Design review of a nanobody against a bacterial zinc-binding protein

The target is a bacterial zinc-binding protein, or possibly one domain of it: MSVQCACSAAPKLVFSCSGAADVGEIADQAVRLVSREGRGKMFCLAGIGGRVSGIMRSTEAASGIVAVDGCPLNCARKSLEEAGFTEFKHVQLAALGLNKGQSAVTQESIRLVADSVNAMLDAV

The starting nanobody, numbered sequentially rather than by an antibody scheme: QVQLVESGGGLVQPGGRLRLSCAASGFTDEILLMQWYRQSPGTERELVAAIYRVPGRTDYGDSVKGRFTISRDNAKTTVYLEMNSLKPEDTATYYCSAITEAGAYWGRGTQVTVSS

Predicted complex (target, then binder):
């Protein structure tokens, strides 16, 4: 129960999977680009997995959350759910036509994912 | 059946203008973002312009800022790209895309050629 009049009061957070495959690299690079552009702040998924108190507190306070998964195992989504976070939007790279083992890591693929994340951030 | 259909491409002289249209149909999910990309032979596809569901929110590629304008008619689910002061380097196939929560959709592209 909070009423906020300013977007800068609590940031929107974005979590990327850290998979080693091509789609994991694309997801990571896209979320870093989103964070540099300032529409959301990249946050530490490993901190969620480890229940690191500062990361957990900041995530509880977030005004919105987007989870980004490259591989079909959905590690970012599952990590957030396991830690008790159920209200977030989810970007799965396969839904964007980027399939594991078949997706070159390029400026184009990174831009596509970043734009999708930005659009999801508007909806959280 | 989801469709994105581009039109308005063609041949134009340097300094000229064109208007591209992208008509979206068959979508059951809300369209969160519509974009124009372009690709010249031998290059990566690059973002030209984007228009978000949030009113007034657009983005442009650096090379087209000030010359191109993206707009839309939400009643018809149509997005436009007004291209002014066209240069030979704007020659490319222009693609429309739409992003929903379900994923990304692409049109077939329309050719724009700028030559004297």
């Amino acid at each position: 129960m909070s009423v906020q009049c300013a977007c800068s009061a609590a940031p929107k957070l974005v979590f990327s999977c850290s998979g080693a495959a091509d789609v994991g690299e694309i997801a990571d690079q896209a979320v870093r680009l989103v964070s540099r552009e300032g529409r959301g702040k990249m946050f530490c998924l490993a901190g969620i997995g480890g229940r690191v108190s500062g990361i957990m507190r900041s995530t509880e306070a977030a005004s919105g959350i987007v989870a980004v998964d490259g591989c079909p195992l959905n590690c970012a989504r599952k990590s957030l759910e396991e830690a008790g976070f159920t209200e977030f939007k989810h970007v799965q790279l396969a839904a964007l036509g980027l399939n594991k083992g078949q997706s070159a890591v390029t400026q184009e693929s990174i831009r596509l994912v970043a734009d999708s994340v930005n659009a999801m951030l508007d909806a959280v | 059946q989801v469709q994105l259909v581009e039109s308005g491409g063609g041949l134009v002289q340097p300094g000229g203008r064109l208007r591209l249209s992208c008509a979206a149909s068959g979508f059951t999910d809300e369209i969160l973002l519509m974009q124009w990309y372009r690709q010249s032979p031998g290059t990566e596809r690059e973002l030209v312009a984007a228009i978000y569901r949030v009113p007034g929110r657009t983005d442009y590629g650096d090379s087209v800022k000030g010359r191109f304008t993206i707009s839309r008619d939400n009643a018809k689910t149509t997005v436009y790209l007004e291209m002014n002061s066209l240069k030979p380097e704007d020659t490319a196939t222009y693609y429309c895309s739409a992003i929903t929560e379900a994923g990304a959709y692409w049109g077939r592209g329309t050719q724009v050629t700028v030559s004297s």

All structures and outcomes described here are computed predictions, and none comes from an experiment.

The first mutant, L33I+Y52F, takes the starting nanobody as the template, the best design so far. Binder L33 in CDR1 rests on target D115 and A119, and binder Y52 in CDR2 on target N118 and A119. With L33I+Y52F, the binder is predicted to bind far less tightly. No reliable pose emerges. Altered branching at 33 or the missing hydroxyl at 52 could be responsible, but the two cannot be separated.

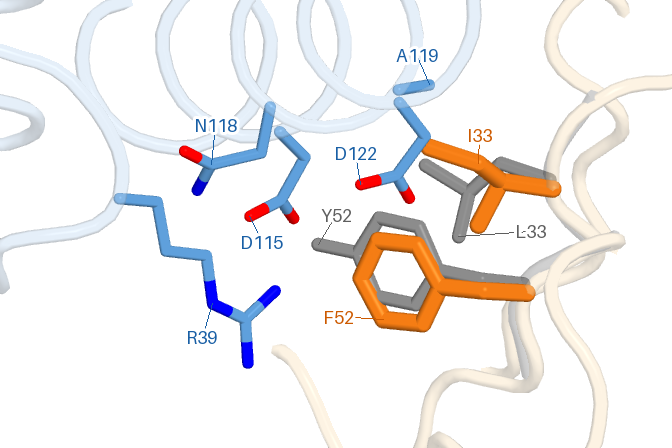
L33I+Y52F is laid onto the template's pose, with old side chains gray, new ones orange, and target R39, D115, N118, A119 and D122 blue. These views use one predicted model apiece and draw its polar contacts as dashes; the text counts only contacts that most of the models share.

A104N changes a CDR3 alanine that touches target L96 and makes a backbone-to-backbone hydrogen bond with target A95. Carrying A104N, the binder is expected to attach much less firmly. Its placement is uncertain, and this template may not readily accommodate a larger, polar group beside the target's leucine.

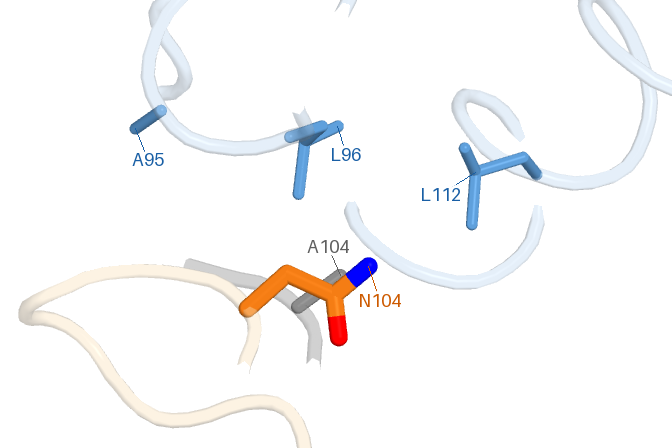
A104N is shown with target A95, L96 and L112.

Y52V puts a small branched side chain in place of the ring lying on target N118 and A119. The variant is predicted to lower affinity sharply. It has no dependable pose, but valine plausibly covers too little of the helix surface.

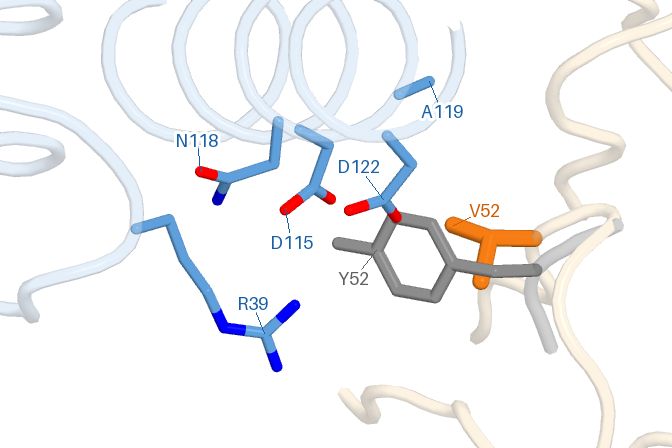
Y52V is shown near target N118, A119 and D122.

Y52E swaps the same tyrosine for an acid. Predicted affinity falls far below the template's. The complex cannot be placed with confidence. Besides losing the ring, the binder may suffer from bringing negative charge toward target D115 and D122.

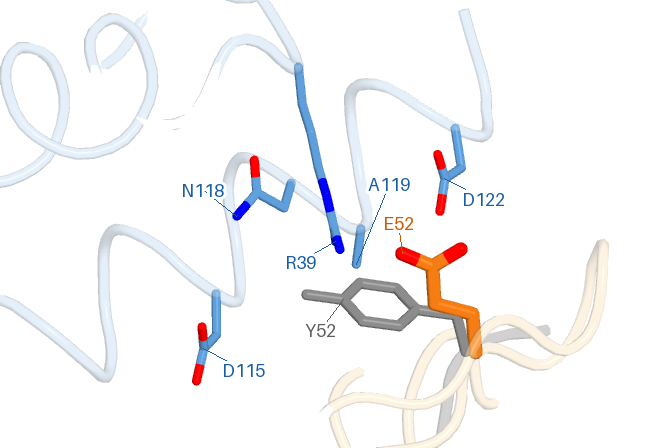
Y52E is laid onto the template's pose near target D115, N118, A119 and D122.

L32Y enlarges a CDR1 leucine that sits against target A119 and M120. With L32Y, the binder is modelled as binding less tightly. The tyrosine hydrogen-bonds to target K89 and touches target M120 and A123, but leaves A119. The new polar contact apparently does not repay the loss of leucine's fit.

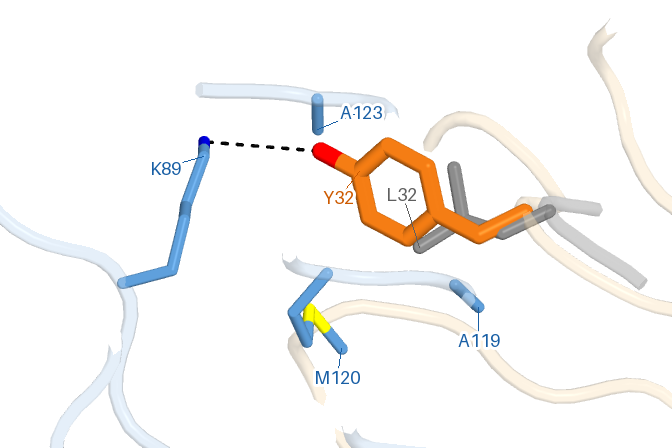
L32Y is shown with target K89, A119, M120 and A123.

L32A+G103F trims that leucine and adds a ring at a CDR3 glycine that only grazes target A95 and L96. Carrying both, the binder is predicted to attach far less firmly. No trustworthy pose results. Lost hydrophobic contact at 32 and crowding at 103 are both possible causes.

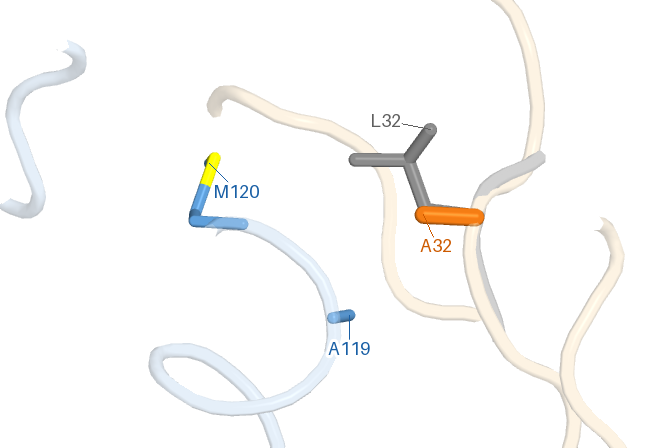
L32A is laid onto the template's pose beside target A119 and M120.

Y52N offers a short amide where the tyrosine meets target N118 and A119. This variant is computed to be strongly affinity-lowering. Its position on the target is unresolved, and the result suggests that hydrogen-bonding ability cannot stand in for the ring.

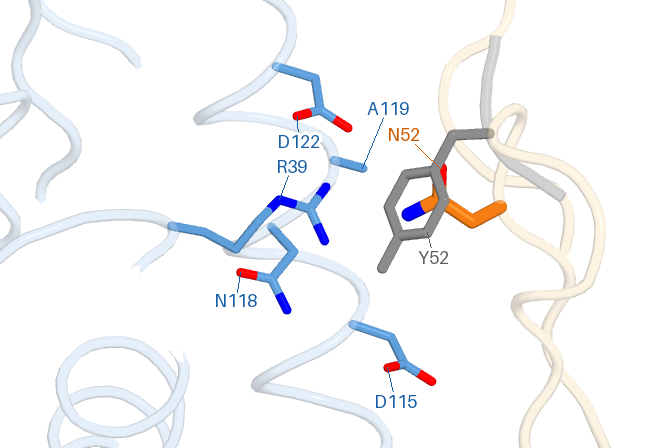
Y52N is shown near target R39, N118 and A119.

Y52T keeps a hydroxyl at that contact, on a much smaller side chain. Expected affinity is greatly diminished against the template. Again the pose is unsettled. Threonine, like valine, glutamate and asparagine, probably lacks the broad face that tyrosine lays on the helix.

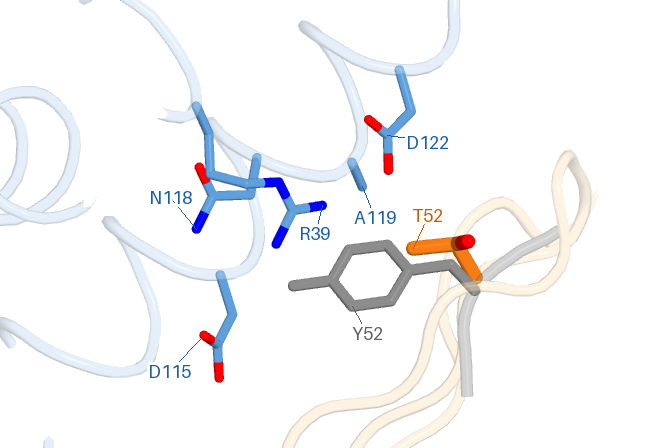
Y52T is shown near target N118, A119 and D122.

D59Y+G103R replaces the CDR2 aspartate that forms a salt bridge with target R39, along with the glycine beside target A95 and L96. With this pair, the binder is predicted to hold the target far less tightly. There is no credible pose to inspect. Tyrosine cannot keep the charge pairing, though the arginine could equally be at fault.

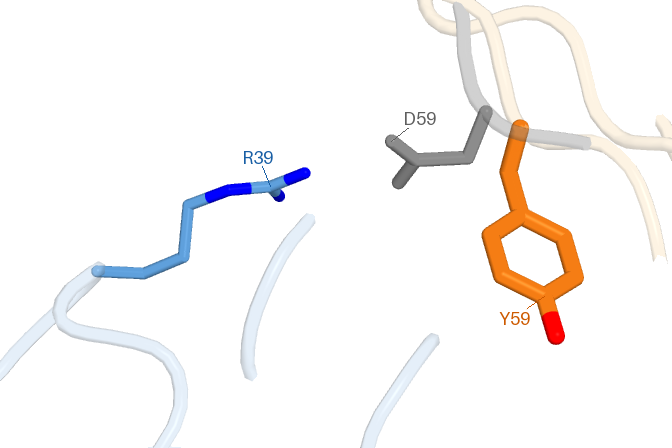
D59Y is shown with target R39.

I99Y changes a CDR3 isoleucine that presses on target S116. Carrying I99Y, the binder is expected to attach much more weakly. No clear binding arrangement is found, perhaps because the long, rigid ring does not fit the space isoleucine occupies.

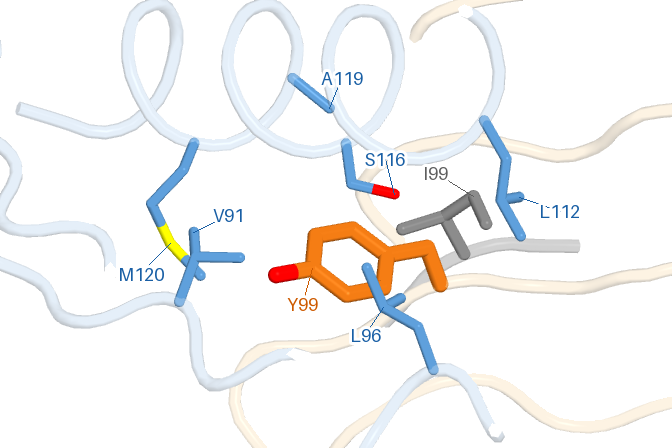
I99Y is shown among target L96, L112, S116 and M120.

P55R replaces a CDR2 proline that has no lasting contact with the target. The variant is predicted to enhance affinity and becomes the template. The arginine makes no consistent contact either, so contacts do not explain the gain. A change in loop flexibility or distant attraction to the target's acidic residues is conceivable.

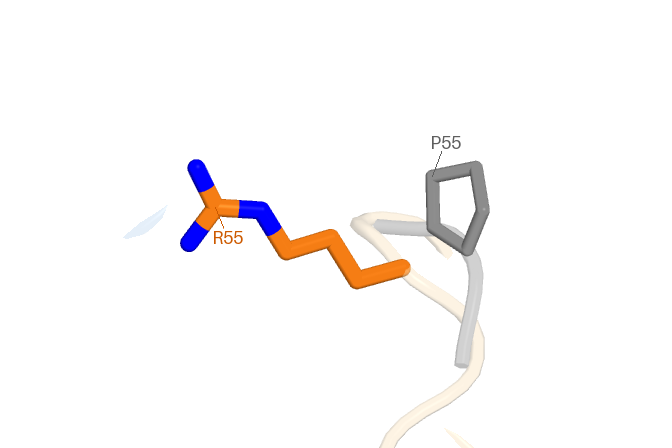
P55R is shown with no target residue close enough to draw.

G103R is now made alone on the P55R template, at the glycine that brushes target A95 and L96. Computed affinity drops far below the template's. The arginine only skims target A95, and binder L32 loses its contact with target M120. Binder E44 also moves away from the like charge of target E108. These distant changes suggest that a bulky residue at 103 shifts the whole binder.

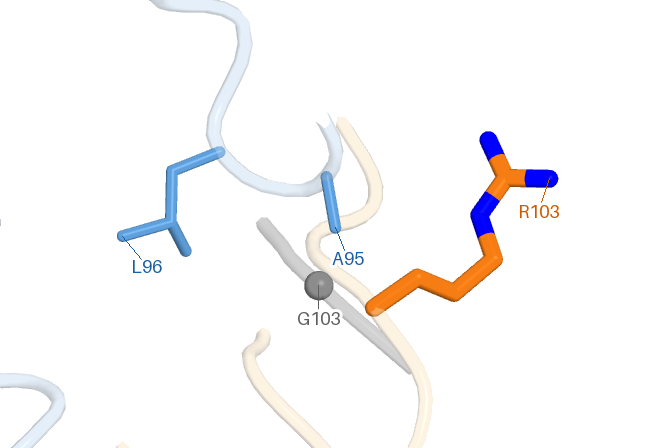
G103R is shown with target A95 and L96.

A104N is next added to the P55R template, replacing the alanine that meets target A95 and L96. With A104N, the binder is again predicted to bind far less tightly. The pose remains doubtful, so P55R by itself does not seem to make the asparagine acceptable.

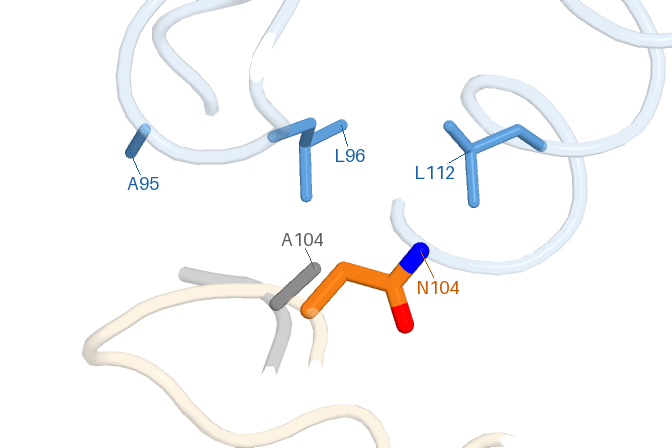
A104N is shown beside target A95, L96 and L112.

Y52V also returns on this template, removing the ring from target N118 and A119. Carrying it, the binder is modelled as attaching much less firmly. No convincing complex forms, which suggests that the need for the ring persists.

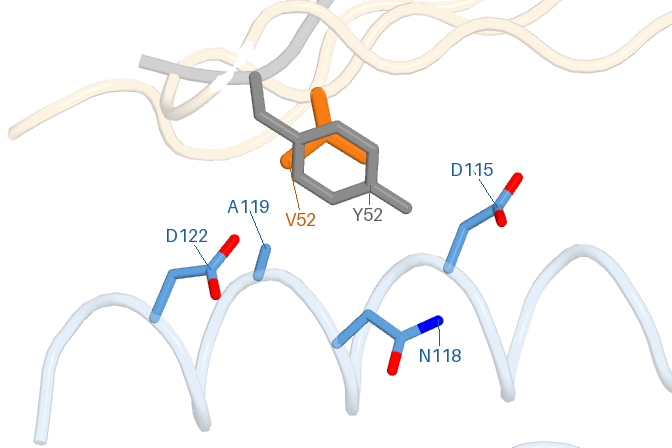
Y52V is shown with target D115, N118, A119 and D122.

G103D puts an acid at the glycine bordering target A95 and L96. The variant is predicted to reduce affinity severely. Its pose is indeterminate. Since both charges fare badly here, the likelier requirement is glycine's small size or backbone freedom.

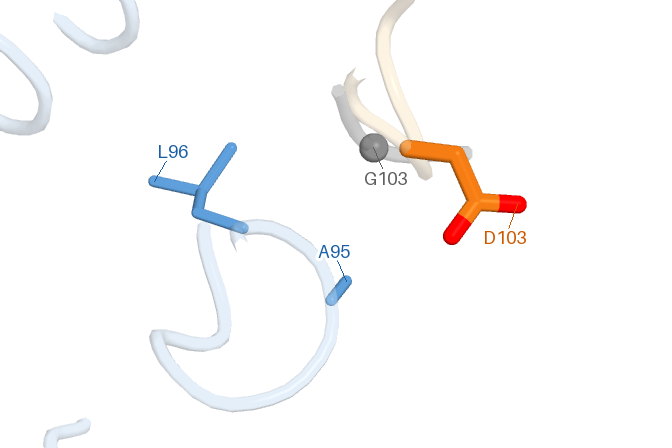
G103D is laid onto the template's pose beside target A95 and L96.

V54F+I99L alters a CDR2 valine touching target D122 and the isoleucine on target S116. Predicted affinity is far lower than the template's. Binder F54 reaches target D122 and A123, and binder L99 still meets target S116. Elsewhere, binder L32, E44 and L47 lose their contacts with target A119, T106 and R111, respectively. The pair may tilt the binder off the helix, but neither replacement can be blamed alone.

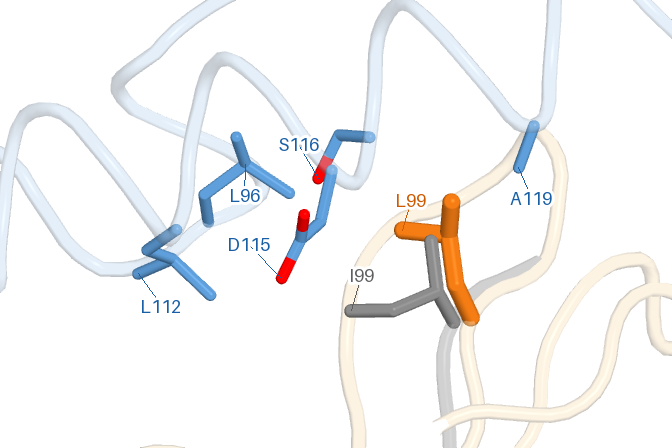
I99L is shown among target L112, D115, S116 and A119.

I99Q makes the side chain on target S116 polar. With I99Q, the binder is expected to bind much less tightly. Glutamine keeps that contact and adds a hydrogen bond to the serine, while binder L32 loses target A119. Together with the other mutants at 99, this suggests that isoleucine's compact, branched shape matters more than a hydrogen bond.

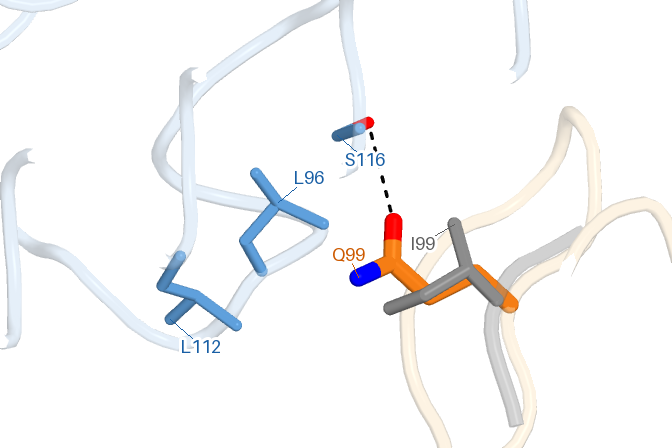
I99Q is shown with target L96, L112 and S116.

L32W+A104E replaces the leucine on target A119 and M120 and the alanine against target A95 and L96. Carrying both, the binder is predicted to attach far less firmly. It cannot be positioned reliably. Tryptophan may be too large, or glutamate poorly suited to a hydrophobic neighbor.

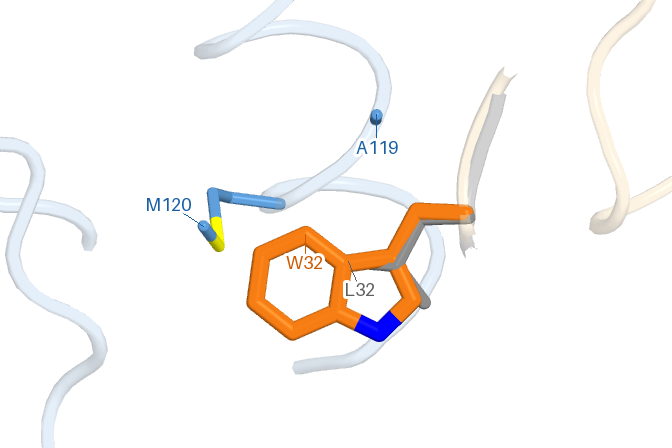
L32W is laid onto the template's pose beside target A119 and M120.

V54K+A104N changes the valine on target D122 together with the alanine on target A95 and L96. The variant is computed to enhance affinity, and both replacements join P55R in the template. Binder K54 lightly brushes target D122, A123 and V124, while binder N104 rests on target L96 without the backbone bond to A95. Elsewhere, binder L32, Q35 and Y37 gain packing against target A123, D115 and L112, respectively. The lysine may favor this closer seating through attraction to target D122, although no salt bridge appears. A104N alone does badly and V54K is never made alone, so the lysine may either cooperate with the asparagine or outweigh its cost.

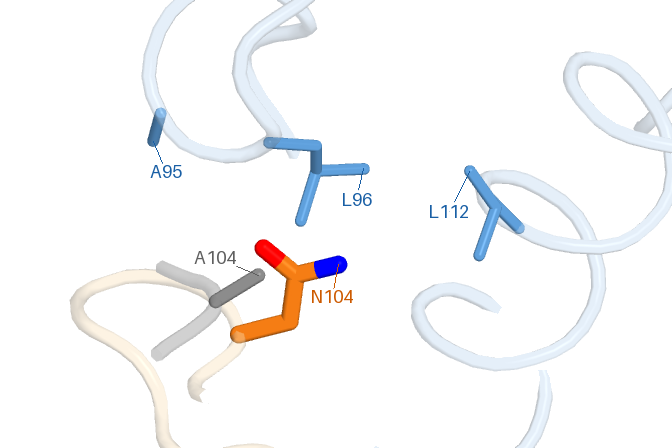
A104N, from V54K+A104N, is shown with target A95, L96 and L112.

The best design overall is V54K+P55R+A104N, with a confidently modelled interface and far better predicted binding than the start: QVQLVESGGGLVQPGGRLRLSCAASGFTDEILLMQWYRQSPGTERELVAAIYRKRGRTDYGDSVKGRFTISRDNAKTTVYLEMNSLKPEDTATYYCSAITEAGNYWGRGTQVTVSS

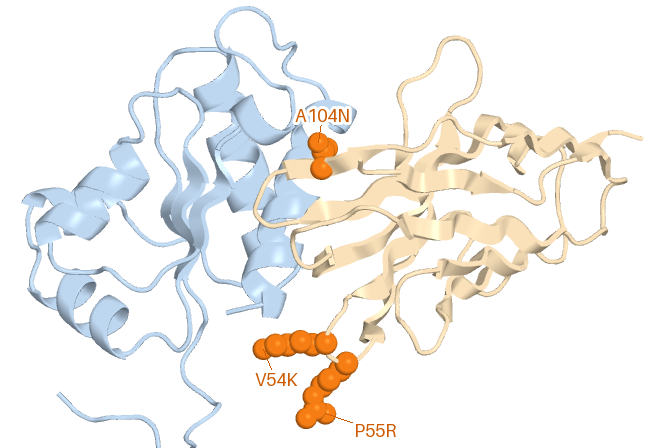
The whole final complex shows the target in pale blue and the binder in pale orange, with the side chains of V54K+P55R+A104N as orange spheres.

The predictions favor a binder that covers the target helix from E108 to A123 with closely fitting hydrophobic side chains. Binder L32, L33, Y52 and I99 gather around target A119, with leucine preferred at 32, tyrosine at 52 and isoleucine at 99. The framework extends this surface, with binder Y37 and W106 on target L112 and binder L47 on target R111.

Polar contacts surround that core in the final model. Binder Q35 and Y37 hydrogen-bond to target D115, binder E44 to target T106, and binder Y52 to target R39. Binder R45, D59 and E101 form salt bridges with target E108, R39 and K89, respectively. These look worth keeping, although most are not probed by any mutant.

The predictions also favor basic residues at binder positions 54 and 55, on the rim of the interface, and support N104 only in the company of K54. They argue against nonaromatic residues at binder 52, large rings at 32 or 99, and bulky or charged replacements for G103. A new hydrogen bond at 32 or 99 is a poor predicted trade when it costs the binder packing against target A119.